# Mutating a nanobody against a DUF5655 protein from Nocardioides

A tryptophan on a β-strand marks the site studied here on the DUF5655 domain-containing protein from Nocardioides. Around it lie a short helix and further strands that mix valines with polar side chains.

Target sequence: MTGSVDEFFDGDPTARQIHDRLVGEFTAVEGVVVHVSRSQVAYRLGRTFAIEWRPGRYLRSEVPLVLSLPLRQRLESTRFKQVVQVARGTWMHHLELRSAAEVDDEVRRWIRLARGQAQEPRT

Starting nanobody: EVQLQASGGGLVQAGGSLRLSCAASRSKPFYISDGWYRQAPGKQRELVASITRNGKTQYPDSVKGRFAISRDNAENTVYLQMNSLKPEDTAVYYCNTRGVPQDQFWGQGTQVTVSS

Predicted complex (target, then binder):
Amino acid sequence: MTGSVDEFFDGDPTARQIHDRLVGEFTAVEGVVVHVSRSQVAYRLGRTFAIEWRPGRYLRSEVPLVLSLPLRQRLESTRFKQVVQVARGTWMHHLELRSAAEVDDEVRRWIRLARGQAQEPRT
Amino acid sequence: EVQLQASGGGLVQAGGSLRLSCAASRSKPFYISDGWYRQAPGKQRELVASITRNGKTQYPDSVKGRFAISRDNAENTVYLQMNSLKPEDTAVYYCNTRGVPQDQFWGQGTQVTVSS
Repeated sequence: MTGSVDEFFDGDPTARQIHDRLVGEFTAVEGVVVHVSRSQVAYRLGRTFAIEWRPGRYLRSEVPLVLSLPLRQRLESTRFKQVVQVARGTWMHHLELRSAAEVDDEVRRWIRLARGQAQEPRT
Repeated sequence: EVQLQASGGGLVQAGGSLRLSCAASRSKPFYISDGWYRQAPGKQRELVASITRNGKTQYPDSVKGRFAISRDNAENTVYLQMNSLKPEDTAVYYCNTRGVPQDQFWGQGTQVTVSS
């Protein structure tokens, strides 16, 4: 059963606080579709541009939240726990977030980049 | 960036053995499973072995009992031991990692040729 964003974060106030700092950037433009499943919250403008997931439900991890950003280029930053090429021209960037304070202008800039790219025609 | 490198292919006579290696360039903290696939000329790519994060393995009947997948987390490497090889095992072999949330990534292929 697909639940709400509130239900996804139920029982984890740290993850919720981080999400609250992110969500304004996800939905800053019209037309963003939010898909909530048991495993993730995905944000789409035609294509998925951001995914939130809670690693402690699946892995031995104390990290409250991971933000995953598909981008058409590989970003260089030590903040990404893992970067993998998942398709031709697409790199998934996994950012571990441990507190709301870690949601800074750099993270917002990465989200804006991914959101903008999701609206671009494929070449 | 995590990259996978498959190696260990070659020419071997029927009944022989080979061990394939799939080395990751760094640890893969979000993986769920690793696998080996093969593709023979004119055929579709097929799974030949998988191993989950907790060590559970799966094999199709065509290789069960002859192939064994294993993982060495200290070396970031996944192995495929192939025994009792047959000419029909001739193919390009690819390793693959699946992870959360929707990651899937592949190594380059390594050729295995089994002569009769």

All structures and outcomes described here come from computational prediction and assessment of the interface, and none is measured. Numbering runs sequentially along each chain, without an antibody scheme, and mutations are always in the binder.

Initially, Phe30 in the binder's CDR1 loop lies against target Trp53, Leu59, Lys81, Gln82 and His94. From CDR3, Val100 and Pro101 meet the same tryptophan, while Asp103 and Phe105 rest on target Val84.

## Step 1: Arg53Ser/Asn54Arg

With Arg53Ser/Asn54Arg, the nanobody is predicted to bind less strongly. In CDR2, Arg53 leans on target Leu59, while Asn54 has no steady partner. The variant cannot be placed reliably, so its contacts offer no explanation. The starting design remains the incumbent, the best so far.

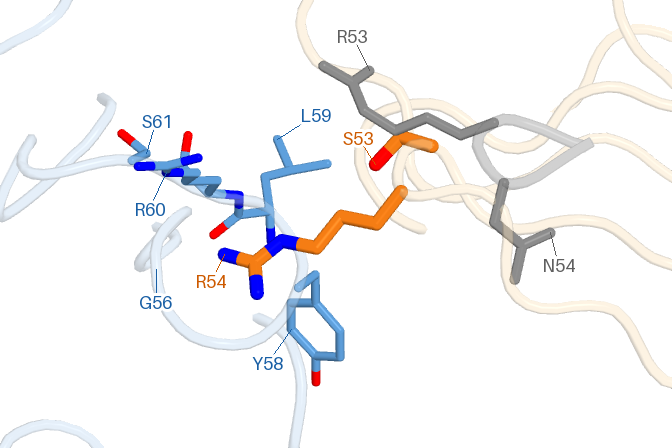
Arg53Ser/Asn54Arg near target Gly56, Tyr58 and Leu59, with old side chains gray, new ones orange and target residues blue. Here and below, any dashes link polar atoms that lie close in one sampled model; the text goes by what most predictions agree on, which may be fewer bonds.

## Step 2: Pro29Ser/Asn54Arg/Gly99Tyr

The computed verdict on Pro29Ser/Asn54Arg/Gly99Tyr is reduced binding. Of the three original residues, only Pro29 has steady contacts, with target Lys81 and Gln82. All three CDRs change at once and no dependable complex emerges, leaving the cause open. The variant is dropped.

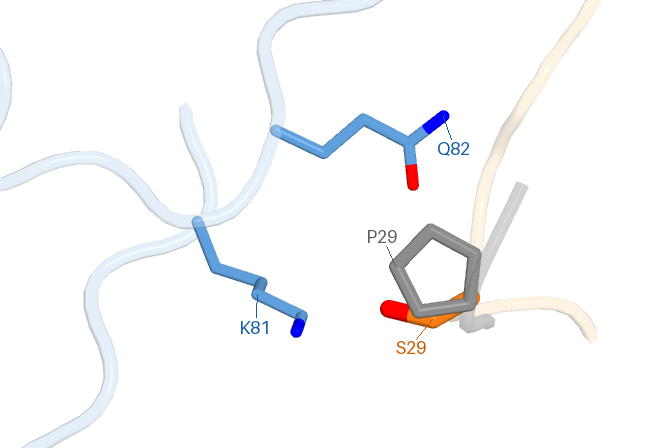
Pro29Ser beside target Lys81 and Gln82.

## Step 3: Lys28Thr/Phe30His

The Lys28Thr/Phe30His variant is predicted to bind less avidly than the incumbent, which stays. Binder Lys28 only grazes target Gln82, whereas Phe30 is well surrounded. A smaller, more polar histidine may suit target Trp53 and Leu59 poorly, although the variant's placement is uncertain.

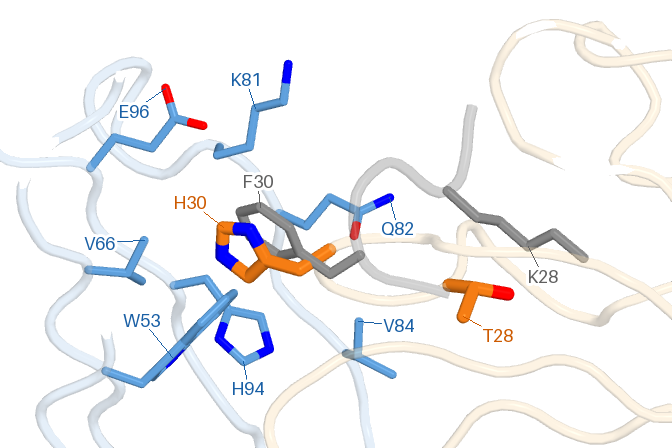
Lys28Thr/Phe30His with target Trp53, Gln82 and His94.

## Step 4: Lys28Leu/Pro29Ser/Asn54Arg

The Lys28Leu/Pro29Ser/Asn54Arg variant is expected to gain affinity and becomes the incumbent. Binder Ser29 keeps proline's contacts with target Lys81 and Gln82 and adds a backbone hydrogen bond to the latter. Leu28 brushes target Val84 as well as Gln82, and Arg54 finds no steady partner. Elsewhere, binder Phe105 reaches target Val86, while the nanobody's N-terminus loses some contacts.

Replacing proline frees a backbone amide, which may help. Yet Pro29Ser and Asn54Arg also appear in step 2, so their effect seems to depend on what accompanies them.

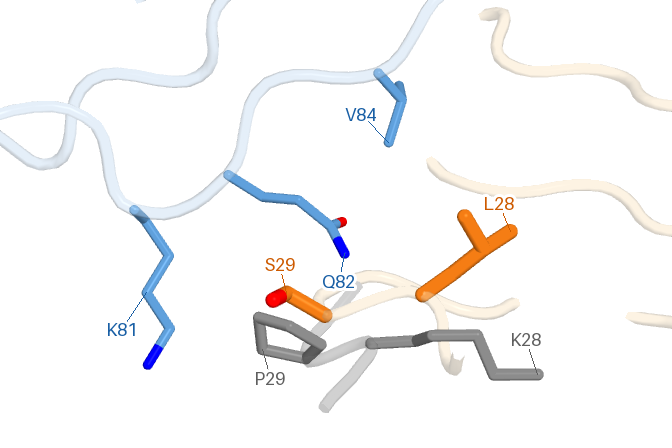
Lys28Leu and Pro29Ser beside target Lys81, Gln82 and Val84.

## Step 5: Ser29Gly/Phe30Ile

With Ser29Gly/Phe30Ile, the binder is predicted to bind far less strongly, and the pair is discarded. No convincing arrangement is found. Glycine may loosen the backbone that bonds to target Gln82, and branched isoleucine may fit poorly where a flat ring meets target Trp53 and His94.

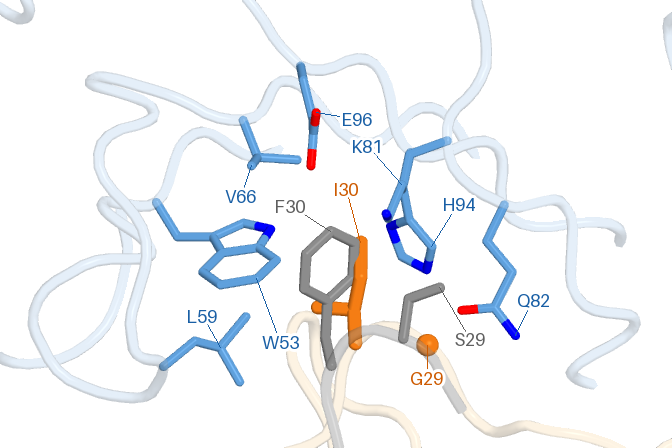
Ser29Gly/Phe30Ile with target Trp53, Gln82 and His94.

## Step 6: Ser27Ala/Asp103Thr

For Ser27Ala/Asp103Thr, the modelled verdict is greatly reduced binding. In the incumbent, which stands, Ser27 makes a backbone hydrogen bond to target Gln82, and Asp103 touches target Val86 and bonds to His94. Losing the carboxylate is a plausible cost, but there is no reliable structure to confirm it.

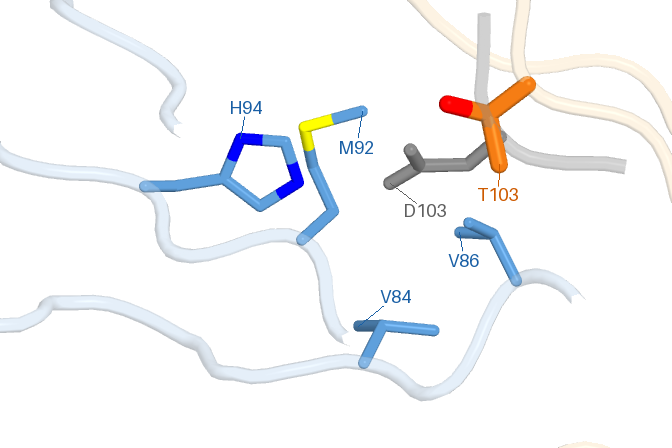
Asp103Thr near target Val86, Met92 and His94.

## Step 7: Ser29Asp/Phe30Tyr

The Ser29Asp/Phe30Tyr variant is predicted to bind about as well as the incumbent and is not adopted. Binder Asp29 reproduces serine's contacts. Tyr30 preserves the ring's packing and adds a hydrogen bond to target Glu96. Both mutations may be neutral here, or their effects may cancel.

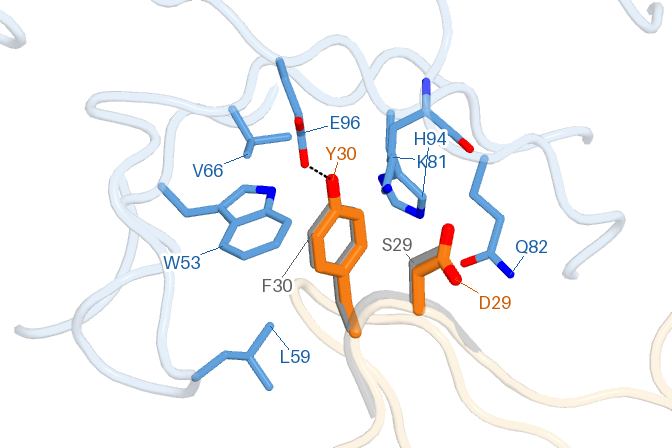
Ser29Asp/Phe30Tyr with target Trp53, Lys81, Gln82 and Glu96.

## Step 8: Ser27Asp/Tyr31Leu

The Ser27Asp/Tyr31Leu variant is expected to keep the incumbent's affinity, without replacing it. Binder position 27 loses its backbone bond to target Gln82, while position 31 still only skims target Leu59. Binder Arg53 and Phe105 slip off target Leu59 and Val86, respectively, suggesting that these lost contacts are dispensable here.

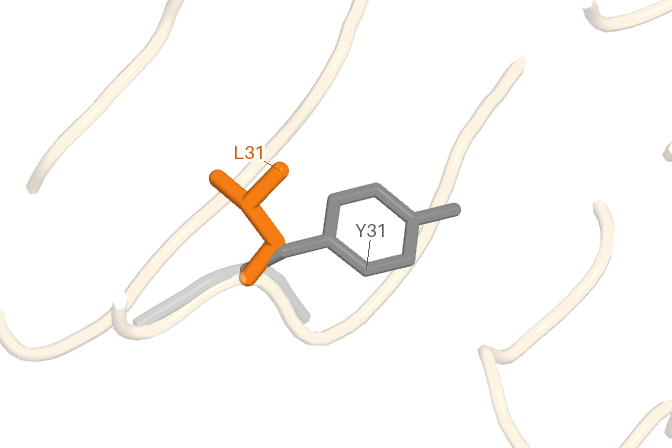
Tyr31Leu, with no target residue near enough to be drawn.

## Step 9: Leu28Val/Gln102Ile/Phe105Asp

Given Leu28Val/Gln102Ile/Phe105Asp, the nanobody is predicted to bind much less strongly, so the incumbent holds. Binder Leu28 and Gln102 make only glancing contacts, but Phe105 covers target Val84 and Val86. A charge on that nonpolar patch is probably costly, though the new geometry is unresolved.

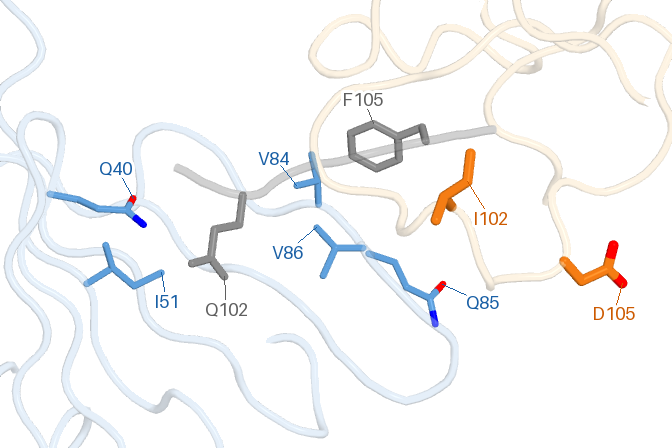
Gln102Ile and Phe105Asp, laid onto the earlier design's pose, near target Gln40, Ile51, Val84 and Val86.

## Step 10: Arg26Leu/Asp103Asn

The predicted verdict on Arg26Leu/Asp103Asn is reduced binding, and neither mutation is kept. Removing binder Arg26 should ease repulsion from target Arg74, but neutral asparagine may be a poorer partner than aspartate for target His94. The complex is too uncertain to test either idea.

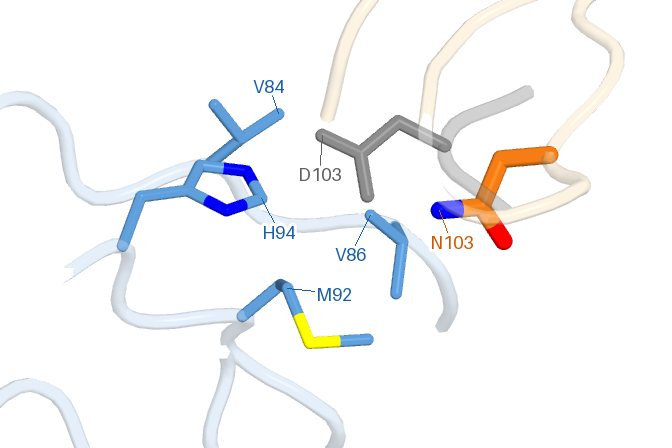
Asp103Asn near target Val86, Met92 and His94.

## Step 11: Ser27His/Tyr31Pro

The Ser27His/Tyr31Pro variant is predicted to bind about as avidly as the incumbent, which is retained. Binder His27 keeps the backbone bond to target Gln82, and Ser29 gains another hydrogen bond to that residue. Pro31, like tyrosine, hardly reaches target Leu59. Both mutated positions appear tolerant.

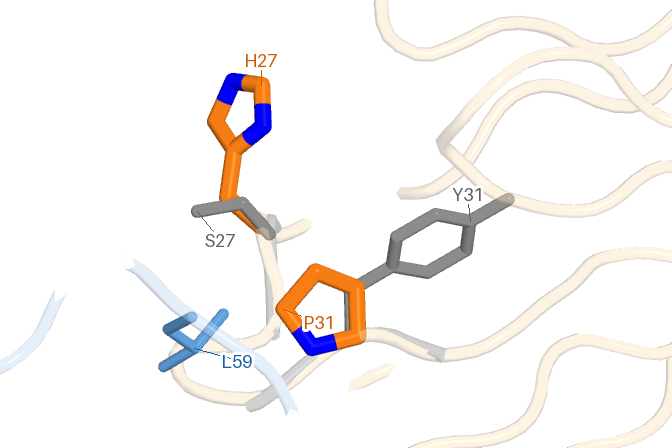
Ser27His/Tyr31Pro with target Leu59.

## Step 12: Ser29Arg/Phe30Lys/Phe105Trp

The Ser29Arg/Phe30Lys/Phe105Trp variant is expected to lose much affinity and is set aside. It has no well-defined position on the target. Two positive side chains replace residues touching target Lys81, inviting repulsion, and the ring against target Trp53 disappears. The bulkier binder Trp105 might also crowd the target's valines.

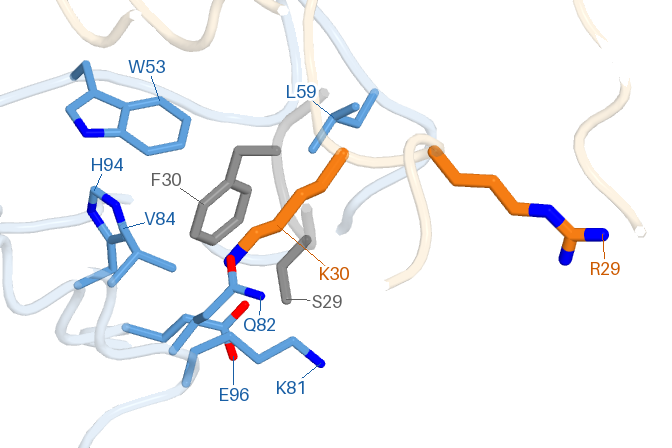
Ser29Arg and Phe30Lys, laid onto the earlier design's pose, with target Trp53, Lys81 and Glu96.

## Step 13: Gln102Lys/Phe105Tyr

With Gln102Lys/Phe105Tyr, the binder is modelled to bind far less strongly, leaving the incumbent in place. Binder Gln102 lightly touches target Gln40 and Ile51, and Phe105 lies on target Val84 and Val86. The added charge or hydroxyl may be unwelcome near nonpolar surface, but no trustworthy structure shows which.

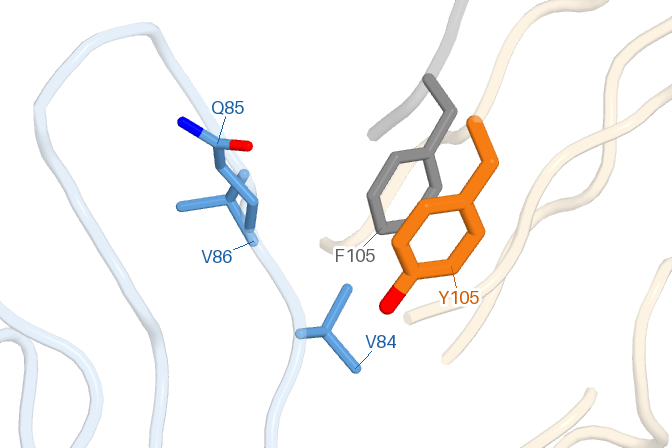
Phe105Tyr beside target Val84, Gln85 and Val86.

## Step 14: Arg53Ser/Gly99Tyr

The computed verdict on Arg53Ser/Gly99Tyr is improved binding, making this the incumbent. Where binder Gly99 has no steady contact, tyrosine lies against target Gln82, Val84 and His94 and hydrogen-bonds to the histidine. Binder Ser53 gives up arginine's packing against target Leu59 but keeps its bond to the Tyr58 backbone.

Neighbours also adjust: binder Arg54 bonds to the backbone of target Gly56, Val100 trades target Tyr58 for His94, and Pro101 trades target Ile51 and Ser68 for Tyr58. Filling space at position 99 is an attractive explanation, but neither mutation is tested alone, and each appears earlier in a variant predicted to be weaker.

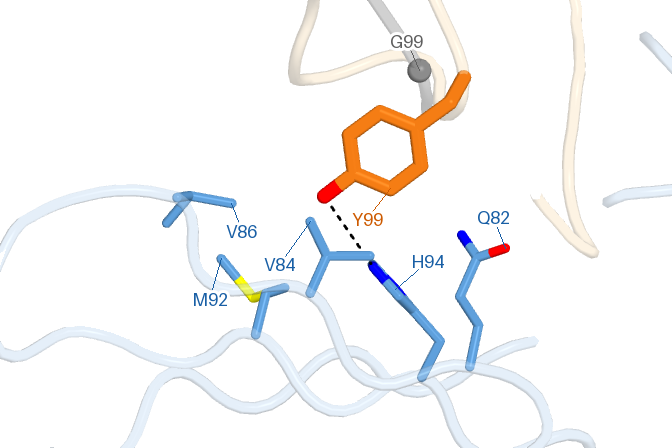
Gly99Tyr with target Gln82, Val84 and His94.

## Step 15: Phe30Tyr/Tyr31Trp

The Phe30Tyr/Tyr31Trp variant is predicted to bind more avidly than the incumbent and succeeds it. Binder Tyr30 stays against target Trp53, Leu59, Lys81 and His94, leaves Val66 and Gln82, and turns a packing contact with Glu96 into a hydrogen bond. Trp31, like its predecessor, merely grazes target Leu59. Binder Ser27, Ser29 and Tyr99 gain bonds to target Gln82, with Tyr99 releasing its bond to target His94.

A hydroxyl suits a carboxylate, but the same bond brings no net gain in step 7, so Trp31 or the changed surroundings may contribute.

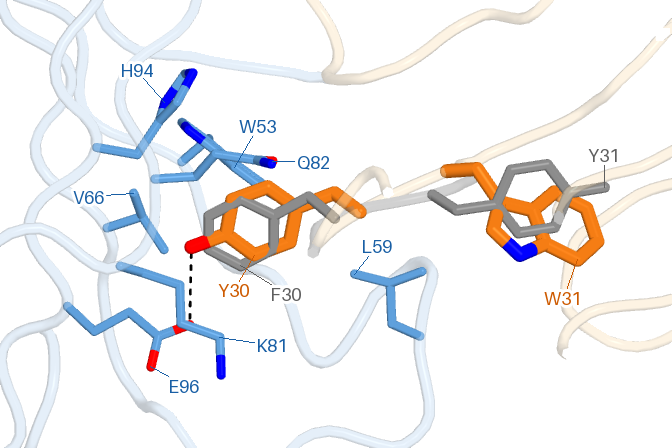
Phe30Tyr/Tyr31Trp with target Trp53, Leu59 and Glu96.

## Step 16: Ile32Tyr/Val100Ile

The Ile32Tyr/Val100Ile variant is expected to lose a great deal of affinity and is rejected. Binder Tyr32 keeps target Tyr58 and adds Leu59, while Ile100 keeps target Trp53 but loses His94. Binder Tyr99 regains its bond to that histidine, and Arg26 loses one to the backbone of target Val83. The larger side chains may displace the loops.

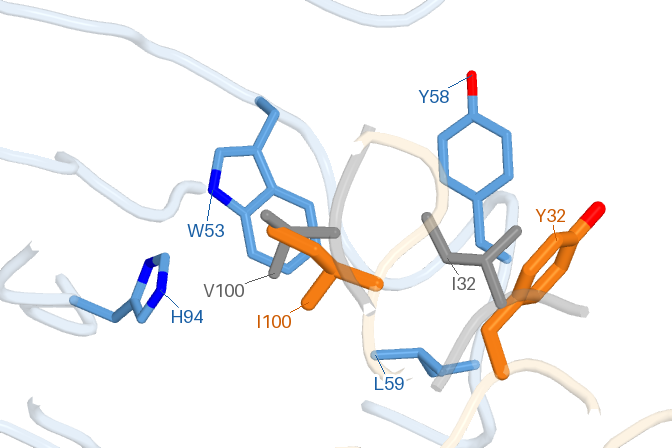
Ile32Tyr/Val100Ile with target Trp53, Tyr58, Leu59 and His94.

## Step 17: Tyr30Ser/Phe105Asp

Carrying Tyr30Ser/Phe105Asp, the nanobody is predicted to bind far less strongly, and the incumbent stays. No credible complex is obtained. Serine is presumably too short to cover target Trp53 or reach Glu96, and aspartate is a poor substitute for a ring on target Val84.

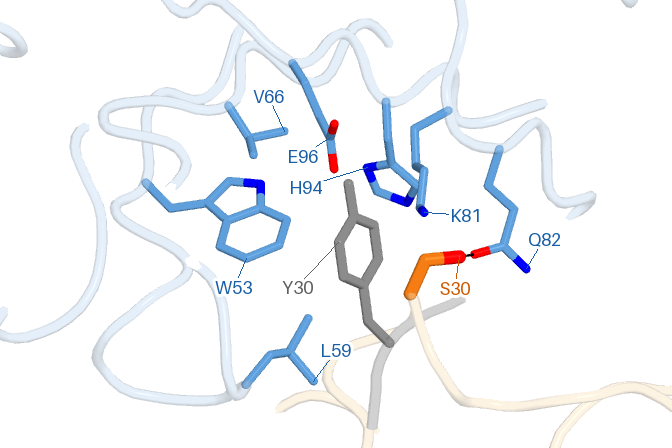
Tyr30Ser with target Trp53, His94 and Glu96.

## Step 18: Tyr30Phe/Arg54Lys/Asp103Pro

The modelled verdict on Tyr30Phe/Arg54Lys/Asp103Pro is sharply reduced binding, and the variant, whose placement is doubtful, is dropped. Phenylalanine cannot hydrogen-bond to target Glu96, lysine may not reproduce arginine's bonds to the backbone of target Gly56 and Leu59, and proline may distort CDR3 beside target Val86.

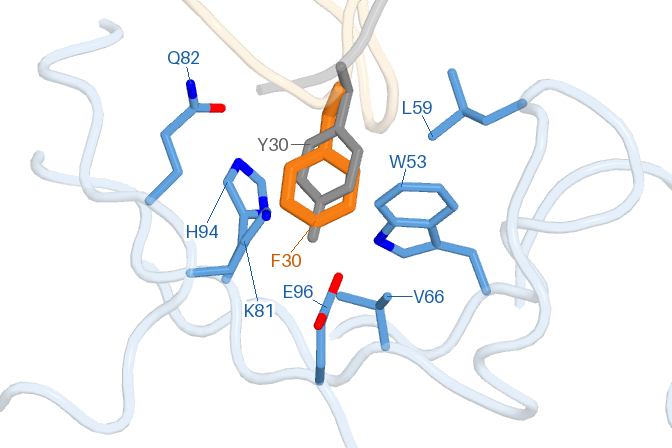
Tyr30Phe with target Trp53, Leu59 and Glu96.

## Step 19: Leu28Gln/Asp103Ile

The Leu28Gln/Asp103Ile variant is expected to bind far less avidly than the incumbent and is not kept. Binder Gln28 turns a light touch on target Gln82 into a hydrogen bond, and Ile103 reaches target Met92 as well as Val86. Binder Tyr30 and Tyr99 also gain bonds, but Arg26 loses its bond to target Val83, and Ser27 and Ser29 lose bonds to target Gln82. This rearrangement, or the missing carboxylate, may outweigh the new contacts.

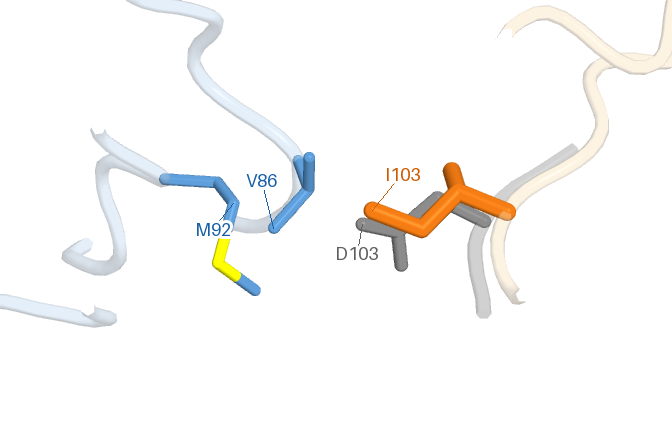
Asp103Ile beside target Val86 and Met92.

## Lys28Leu/Pro29Ser/Phe30Tyr/Tyr31Trp/Arg53Ser/Asn54Arg/Gly99Tyr

The best design combines steps 4, 14 and 15. Its interface is confidently modelled, and it is predicted to bind far better than the starting nanobody.

Final sequence: EVQLQASGGGLVQAGGSLRLSCAASRSLSYWISDGWYRQAPGKQRELVASITSRGKTQYPDSVKGRFAISRDNAENTVYLQMNSLKPEDTAVYYCNTRYVPQDQFWGQGTQVTVSS

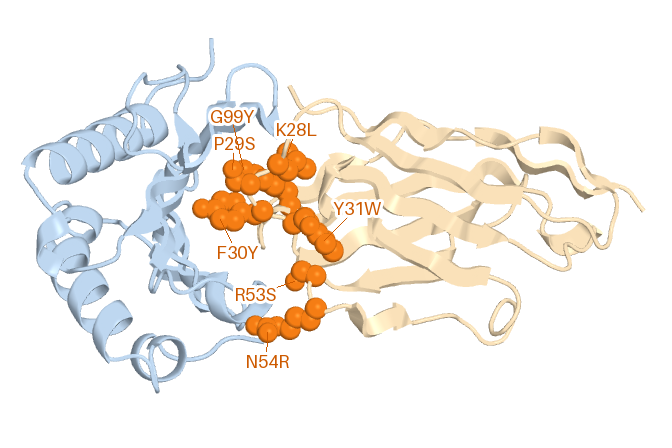
The final complex, with the target pale blue, the binder pale orange and side chains that differ from the start as orange spheres.

The predictions favor an interface carried by CDR1 and CDR3. At binder position 30, they favor phenylalanine or tyrosine against target Trp53, Leu59 and His94, with tyrosine also bonding to Glu96. Binder Tyr99 and Phe105 cover target Val84, while Val100 and Pro101 meet the tryptophan. Around this core, binder Ser27 and Ser29 hydrogen-bond to target Gln82, and binder Ser53 and Arg54 to the backbone of target residues 56 to 59. Binder positions 27 and 31 accept varied side chains.

They also favor keeping binder Asp103, since every variant replacing it fares worse. Changes to avoid include small, aliphatic or charged residues at position 30, replacement of Phe105 even by another aromatic, and joint enlargement of positions 32 and 100. Because every step combines mutations, these preferences remain inferences that depend on the surrounding sequence.